# Changes to a nanobody against FK506-binding protein 1

The target is FK506-binding protein 1: MSEELPQIEIVQEGDNTTFAKPGDTVTIHYDGKLTNGKEFDSSRKRGKPFTCTVGVGQVIKGWDISLTNNYGKGGANLPKISKGTKAILTIPPNLAYGPRGIPPIIGPNETLVFEVELLGVNGQ

The starting nanobody, numbered sequentially along its chain: QLQLVESGGGLVQAGGSLRLSCTASGSYKVIGWFRQGPGKEREFVAYIFRMGGKTYYADSVKGRFTISRDNAKNTLYLQMNSLKSEDTAVYYCAAIANDYDYEFVWGKGTRVTVSS

Modelled complex:
């Protein structure tokens, strides 16, 4: 299927010791935008962090890859995300909602941009 | 394999209310409702994203319809208030599964008829 990786830009370094693995639960704040700048979701505006299990297809594939460092396999220009990290994830459509999207909210072949902050791994 | 079973459709007078239910047999990234009126194209009604629980509504139903979930029962609801004749349609539950599939899985639909 897809061999493409998300782009990760580290905006603020985390602790560089606490990393998520497949099957871990993460707590994260995020702001999601389309490439035209339109925000489609924000955990910060809801005032509550998002909690999910990573590496198991519970979230879009680009998040699974980004948060688990490609399921532990790493990749070219794929920085690790540790607890406390703030990063910008640029996720191509094949790692998001693909050629069909979620109309009318997310169009076909839409690249998604997330500003994320990893707050915790497994309740830490 | 994700399966969706709708219920709750029926005949209701304009101004009335109905609640539709959709029970899912598995997990999903997005779930929502579409509808298709007589001789019309299928149209979006409402979504709820698993990620963060964000809800979205078509302009035609904002303020009248409310989408919600009962996670313990893995059941999606659509509360429809202040129903109009234009709301007459077959309502379909639809979801995108967690298995990286991009395609919607569709229920068989439940009919809502709003009489004047």
């Amino acid at each position: 299927m897809s061999e493409e990786l998300p782009q990760i830009e580290i905006v603020q370094e985390g602790d560089n010791t606490t990393f998520a693995k497949p099957g871990d639960t993460v707590t994260i704040h995020y702001d999601g935008k389309l490439t035209n700048g339109k925000e489609f979701d924000s955990s910060r505006k809801r005032g509550k962090p998002f909690t999910c299990t990573v590496g198991v297809g519970q979230v879009i594939k680009g998040w699974d890859i980004s948060l688990t460092n490609n399921y532990g396999k790493g990749g070219a220009n794929l920085p690790k995300i540790s607890k406390g990290t703030k990063a910008i994830l640029t996720i191509p459509p094949n790692l998001a909602y693909g050629p069909r999207g979620i109309p009318p909210i997310i169009g076909p072949n839409e690249t998604l941009v997330f500003e994320v902050e990893l707050l915790g791994v497994n309740g830490q | 394999q994700l399966q969706l079973v709708e219920s709750g459709g029926g005949l209701v007078q304009a101004g009335g209310s109905l609640r539709l239910s959709c029970t899912a047999s598995g997990s999903y990234k997005v779930i929502g409702w579409f509808r298709q009126g007589p001789g019309k194209e299928r149209e979006f009604v409402a979504y709820i994203f698993r990620m963060g629980g964000k809800t979205y509504y078509a302009d035609s139903v904002k303020g009248r319809f409310t989408i919600s979930r009962d996670n313990a029962k893995n059941t999606l609801y659509l509360q429809m208030n202040s129903l109009k004749s234009e709301d007459t349609a077959v309502y379909y539950c639809a979801a995108i599964a967690n298995d990286y599939d991009y395609e919607f899985v569709w229920g068989k639909g439940t009919r809502v008829t709003v009489s004047s």

All structures and binding effects here are computed, not measured, and may be mistaken.

1. The first design is K29T+K54L. The binder's Lys29 grazes target residues Gly57 to Ile60, and its Lys54 rests against target Asp41. The design ranks worse than the start, which remains the running best. No reliable binding mode emerges. Removing a positive charge beside Asp41 may contribute, but the two changes cannot be separated.

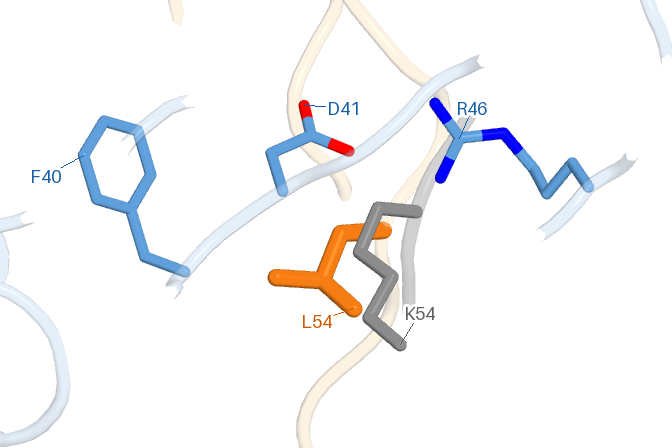
K54L beside target Phe40, Asp41 and Arg46, with the old side chain gray, the new one orange and target residues blue. The close-ups each come from a single predicted structure, whose polar contacts are dashed; only those that persist from model to model count as bonds in the text.

2. F49G removes a binder ring that lies against target Tyr97 and Ile102. This is predicted to destabilize the complex severely. The nanobody has no convincing placement, probably because glycine leaves a gap between hydrophobic surfaces and loosens the backbone.

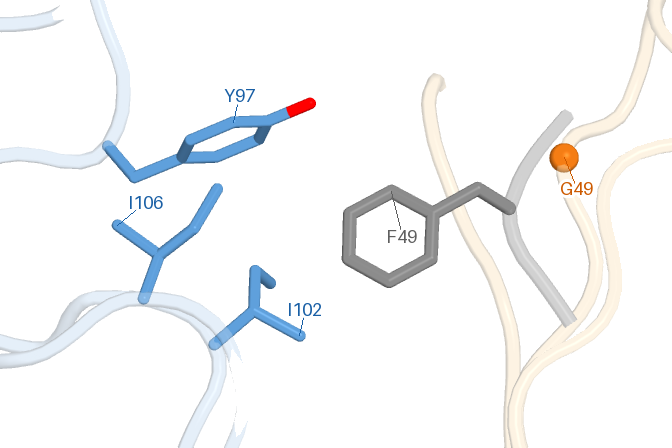
F49G with target Tyr97, Ile102 and Ile106.

3. K29S+Y56R changes the binder's lightly engaged Lys29 and its Tyr56, which hydrogen-bonds to the backbone of target Phe40 and leans on target Ile105. The design ranks far worse. Its pose is uncertain; plausibly, a flexible arginine cannot supply both the ring's packing and its well-placed hydroxyl, though Ser29 may share the blame.

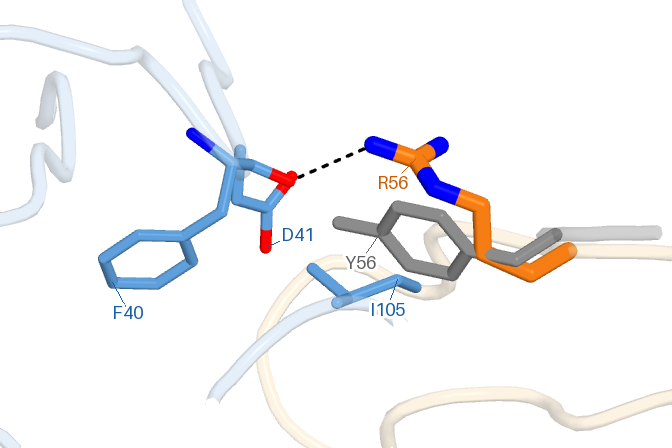
Y56R near target Phe40, Asp41 and Ile105.

4. K54R+Y102G alters the lysine beside target Asp41 and removes binder Tyr102, which touches target Asn94, Tyr97, Gly98 and Pro99 and hydrogen-bonds to the Asn94 backbone. The pair underperforms in silico. Without a dependable pose, either the bulkier arginine or the more flexible loop could be responsible.

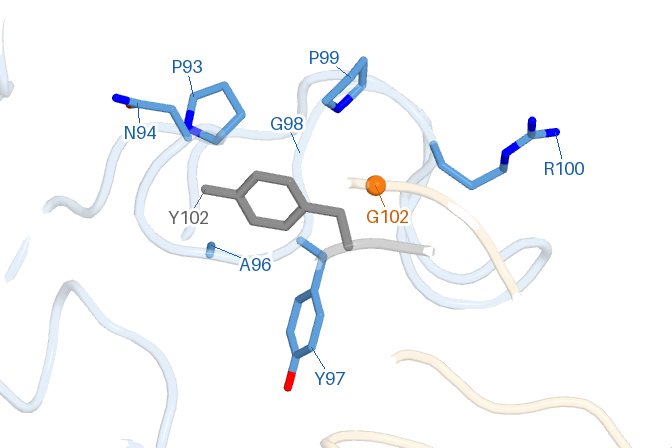
Y102G against the target loop from Pro93 to Arg100.

5. M51L+Y102G removes the same tyrosine and changes binder Met51, which reaches into a pocket of target Tyr30, Phe50, Val59, Trp63 and Phe114. Binding is predicted to be greatly impaired. No clear pose results. Leucine is still hydrophobic, but its forked end may fit poorly among these rings, an effect this pair does not isolate.

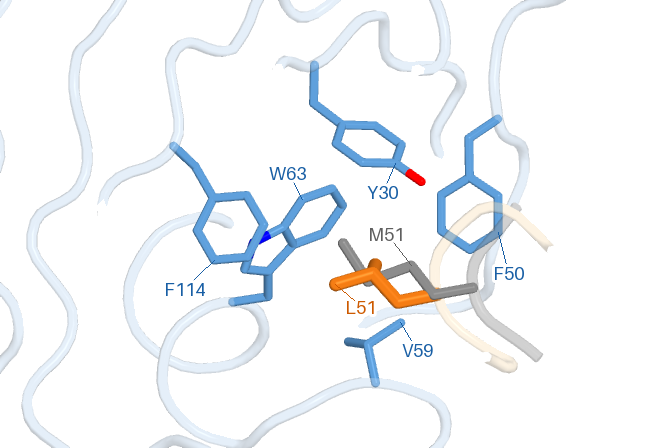
M51L among target Tyr30, Phe50, Val59, Trp63 and Phe114.

6. V30R+M51I replaces binder Val30, which contacts target Ile102, along with the pocket methionine. The combination is predicted to be very damaging, and the binding mode is unresolved. Isoleucine preserves the pocket's nonpolar chemistry, so a long, charged arginine beside target Ile102 is the likelier cause.

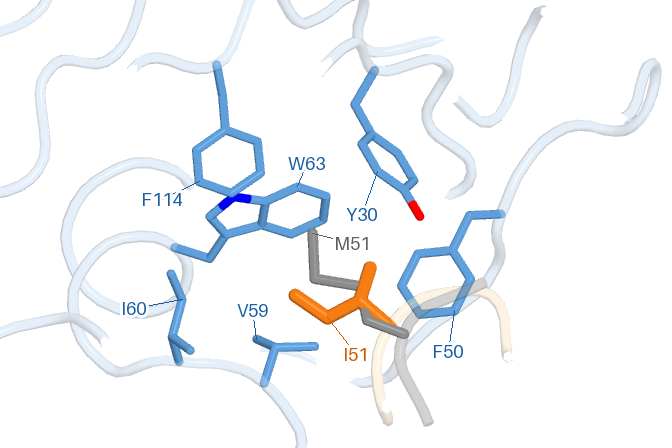
M51I with target Tyr30, Phe50, Val59, Ile60, Trp63 and Phe114.

7. Y47F+Y102W enlarges the binder ring near target Asn94 and takes the hydroxyl from binder Tyr47, which lies on target Ile102, Pro103 and Ile105 and hydrogen-bonds to the Pro103 backbone. This ranks far worse than the running best. No pose is trustworthy. Phenylalanine cannot make that bond, which may matter, as may tryptophan's bulk.

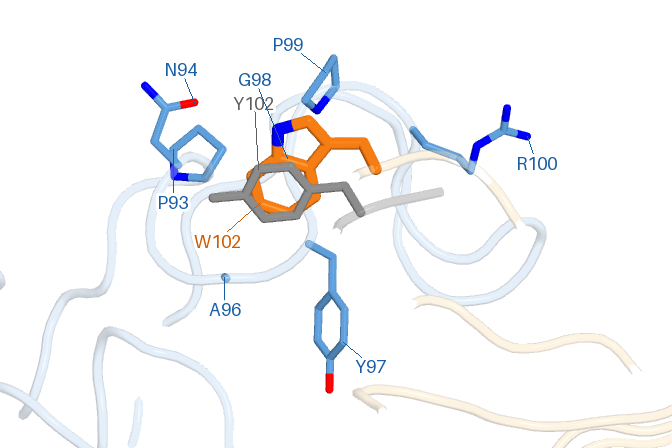
Y102W beside target Asn94, Tyr97, Gly98 and Pro99.

8. Next is Y100K+F104W. Binder Tyr100 lies against target Gly57 and Lys61 and hydrogen-bonds to the target's Gly57 backbone, Asp64 and Tyr71; binder Phe104 only brushes target Ile102. The design ranks worse. The new tryptophan settles against Ile102, but the lysine finds no lasting partner, and binder Glu103 stops packing against target Arg100. The losses seem to outweigh the gain.

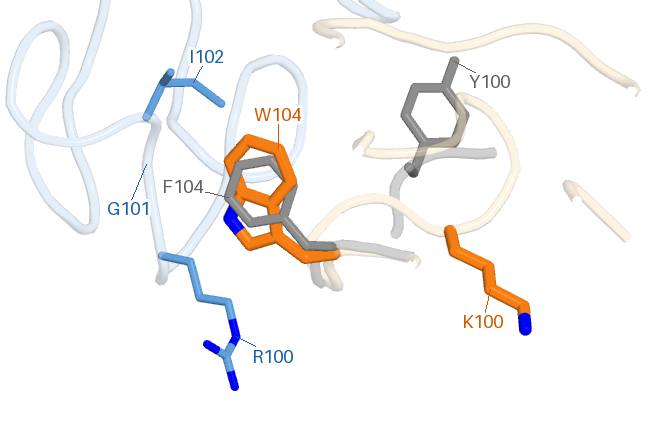
Y100K+F104W near target Arg100, Gly101 and Ile102, with the old binder laid onto the new pose.

9. Y100G+E103Y removes that same hydrogen-bonding tyrosine and replaces binder Glu103, the salt-bridge partner of target Arg100. It underperforms badly in silico and cannot be placed with confidence. Giving up polar anchors at both positions of one loop is a plausible reason.

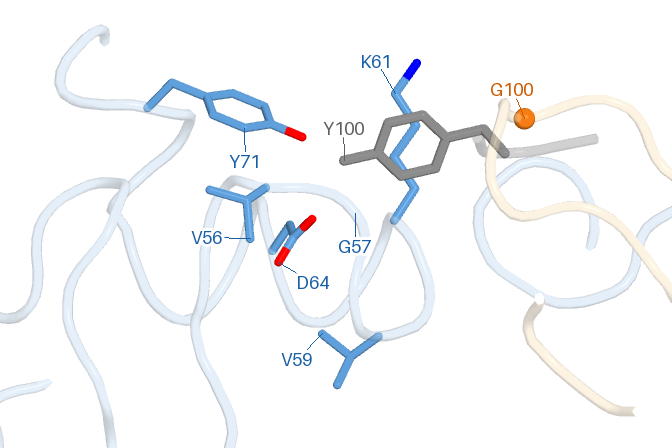
Y100G with target Gly57, Lys61, Asp64 and Tyr71.

10. F49V+G52Y shrinks the binder side chain on target Tyr97 and Ile102 and adds a ring at binder Gly52, whose backbone hydrogen-bonds to target Arg46. Strong destabilization is predicted, with no settled pose. Valine may be too short to stand in for phenylalanine, and tyrosine may crowd the pocket's rim.

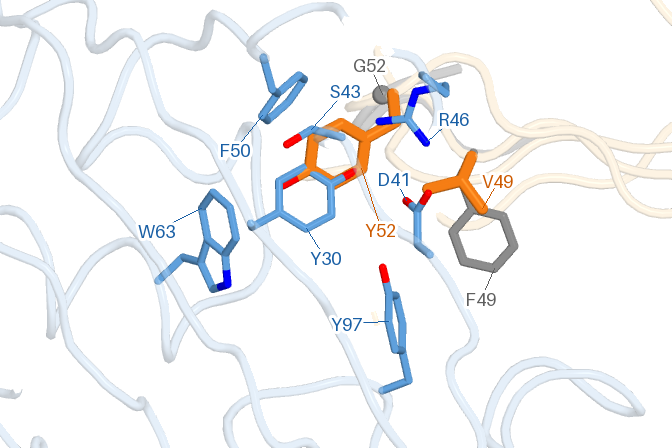
F49V+G52Y laid onto the earlier pose, near target Asp41, Arg46, Phe50 and Tyr97.

11. G52D changes only the binder glycine bonded to target Arg46. The design ranks far worse. Although aspartate could in principle pair with the arginine, no credible complex appears. The position probably needs glycine's small size or backbone freedom, and nearby target Asp41 may repel an acid.

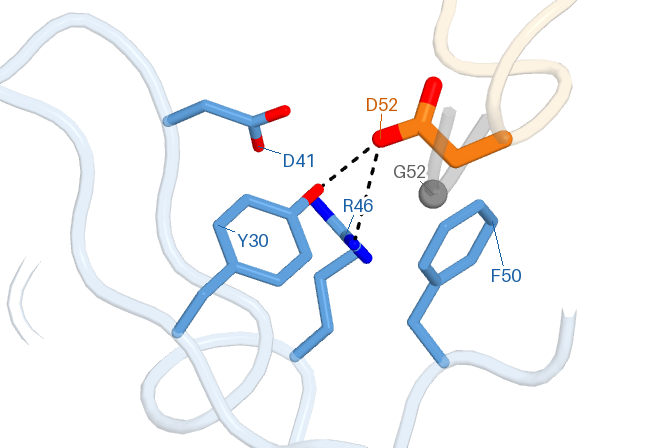
G52D among target Tyr30, Asp41, Arg46 and Phe50.

12. Y102V+E103F replaces the binder tyrosine bonded to target Asn94 and the glutamate paired with target Arg100. Together they are predicted to impair binding severely. The new contacts are uncertain. Both aromatic replacements of Glu103 fare poorly, suggesting that its charge matters, but neither is tested alone.

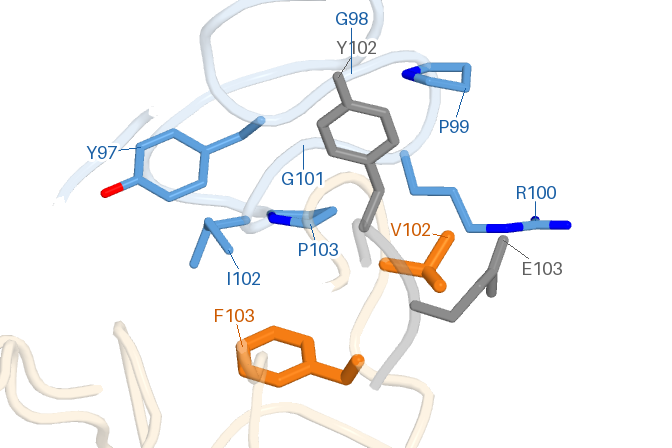
Y102V+E103F laid onto the earlier pose, along target Tyr97 to Pro103.

13. K29A+Y100E trims the binder's loosely contacting Lys29 and puts an acid where its Tyr100 meets target Gly57, Lys61, Asp64 and Tyr71. This is predicted to be highly damaging, and no firm pose is found. Glutamate lacks the ring and may be repelled by Asp64, though the alanine's share is unknown.

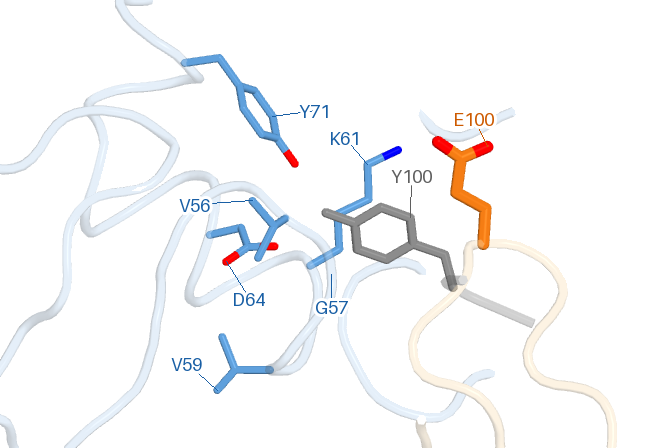
Y100E laid onto the earlier pose, with target Gly57, Lys61, Asp64 and Tyr71.

14. Y102L alone replaces the binder tyrosine that spans target Asn94, Tyr97, Gly98 and Pro99. It ranks better and becomes the running best. Leucine keeps only the Tyr97 contact, and binder Glu103 loses its packing against target Arg100. These contacts do not explain the gain, but the hydrogen bond to Asn94 appears dispensable.

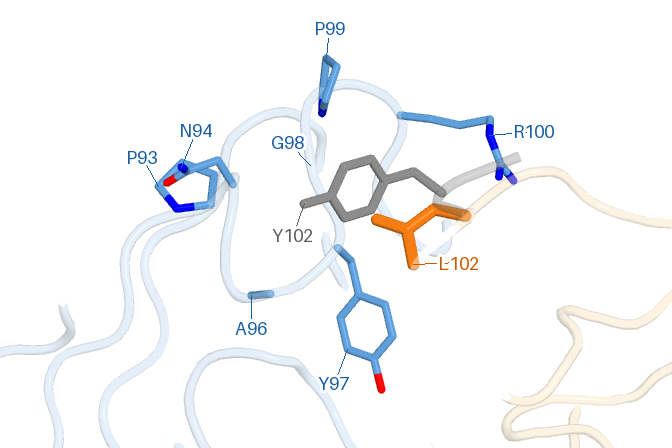
Y102L beside target Asn94, Tyr97, Pro99 and Arg100.

15. D101P+L102G changes binder Asp101, which has no persistent target contact, and the new leucine on target Tyr97. The design underperforms the running best in silico. The glycine backbone hydrogen-bonds to target Arg100, and binder Lys29, Phe49 and Asn98 gain contacts. However, binder Met51 leaves target Tyr30, and binder Tyr100 loses its packing with target Gly57 and Lys61. Proline beside glycine may reshape the loop unfavorably.

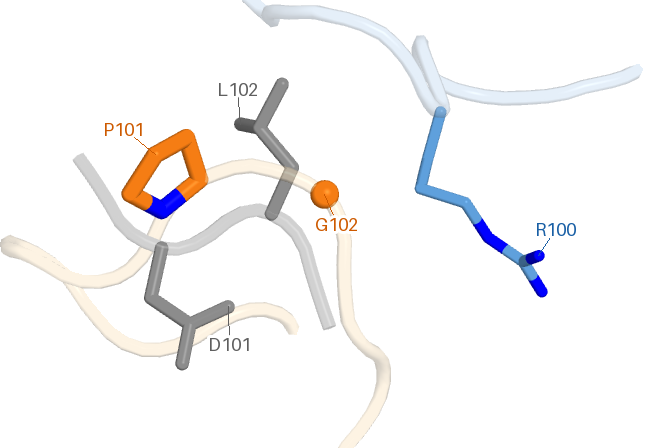
D101P+L102G near target Arg100, with the old binder laid onto the new pose.

16. N98Y enlarges binder Asn98, which in the running best rests against target Gln58. The change is predicted to destabilize the complex greatly. The binding mode becomes unclear, perhaps because there is no room for a ring so close to the target loop.

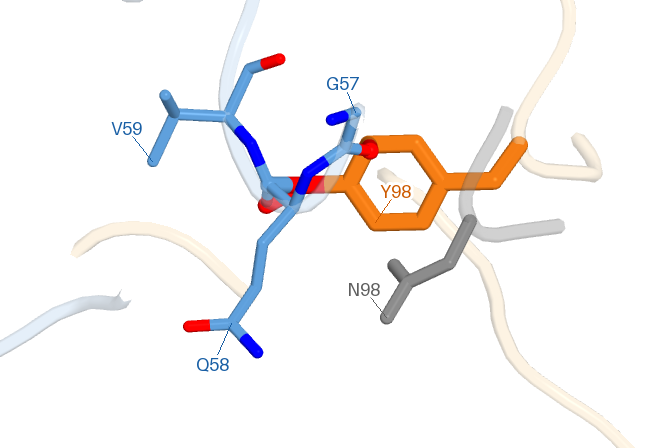
N98Y beside target Gly57, Gln58 and Val59.

17. M51I+N98S changes the binder methionine, now touching target Tyr30, Phe50 and Trp63, and the asparagine on target Gln58. The pair is predicted to improve binding, and both are carried forward. Isoleucine keeps those aromatic contacts and adds target Val59 and Ile60, while serine hydrogen-bonds to the target's Gly57 backbone. Binder Val30 also gains target Tyr97, and binder Phe49 gains target Ile105 and Ile106. The nanobody seems to seat more snugly, though neither change can take sole credit.

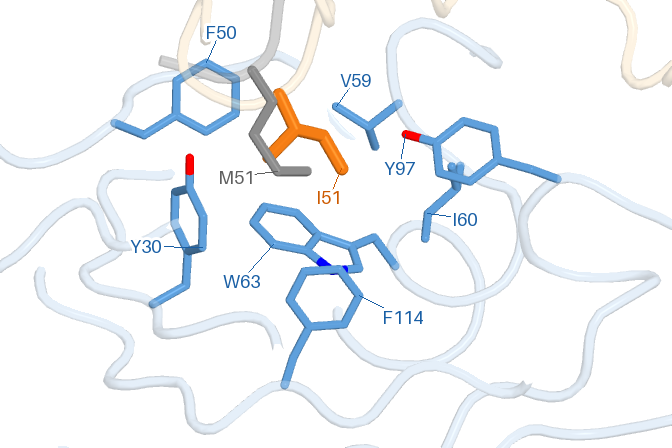
M51I among target Tyr30, Phe50, Val59, Ile60 and Trp63.

18. K29L+L102G replaces binder Lys29, now against target Ile60, and binder Leu102, on target Tyr97. It outperforms the running best in silico and takes its place. The new leucine contacts target Val59, Ile60 and Tyr97, while the glycine merely skims target Arg100. Leucine probably suits this hydrophobic patch better than lysine, and may make a side chain at binder position 102 unnecessary, although the changes are not separated.

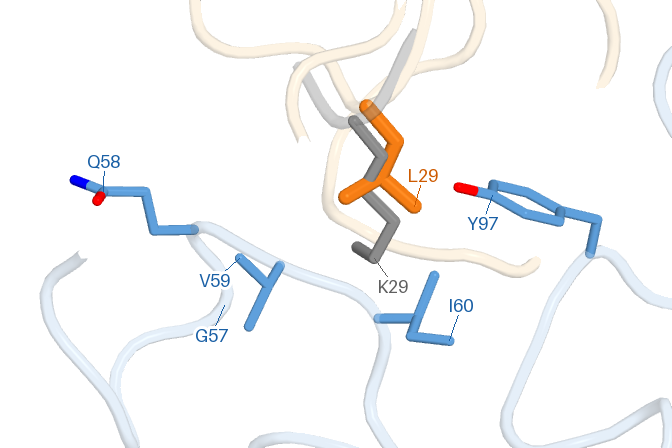
K29L with target Gly57 to Ile60 and Tyr97.

19. Y47A+S98T removes the binder tyrosine that covers target Ile102, Pro103 and Ile105 and bonds to the Pro103 backbone, and adds a methyl to binder Ser98, now only just reaching target Gly57. The design ranks far worse and is dropped. Threonine meets Gly57 and binder Phe44 gains target Ile105, but alanine scarcely reaches Ile105. The lost ring and hydrogen bond are the likeliest cause.

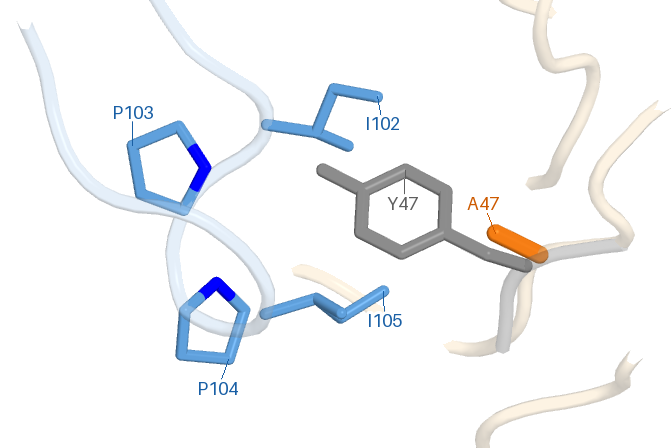
Y47A against target Ile102, Pro103, Pro104 and Ile105.

The overall best is design 18, which carries K29L+M51I+N98S+Y102G, ranks far better than the start and has a confidently predicted interface: QLQLVESGGGLVQAGGSLRLSCTASGSYLVIGWFRQGPGKEREFVAYIFRIGGKTYYADSVKGRFTISRDNAKNTLYLQMNSLKSEDTAVYYCAAIASDYDGEFVWGKGTRVTVSS

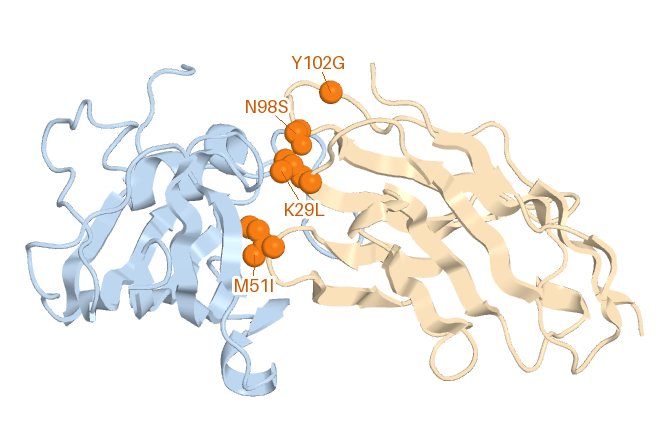
The final complex, with the target pale blue, the binder pale orange and the side chains that differ from the start as orange spheres.

For this target, the predictions favor a closely fitted hydrophobic center. Binder Ile51 occupies the pocket of target Tyr30, Phe50, Val59, Ile60 and Trp63, with binder Leu29 covering target Val59, Ile60 and Tyr97. Along the target loop from Ile102 to Ile106, they favor the binder's aromatic Tyr47, Phe49 and Tyr56, supported by its Val30, Phe44 and Ile96. Both tyrosines also hydrogen-bond to the target backbone, although of these rings only Phe49 is tested alone.

Around that center, the predictions favor glycine at binder position 52 and a small polar residue at 98, while 102 can be leucine or, alongside Leu29, glycine. The binder's Lys54, Tyr100 and Glu103 seem worth keeping, on the weaker evidence of paired changes. The changes to avoid are stripping the central rings, putting an acid at 52 or a ring at 98, and probably adding bulk at 52 or charge at 30.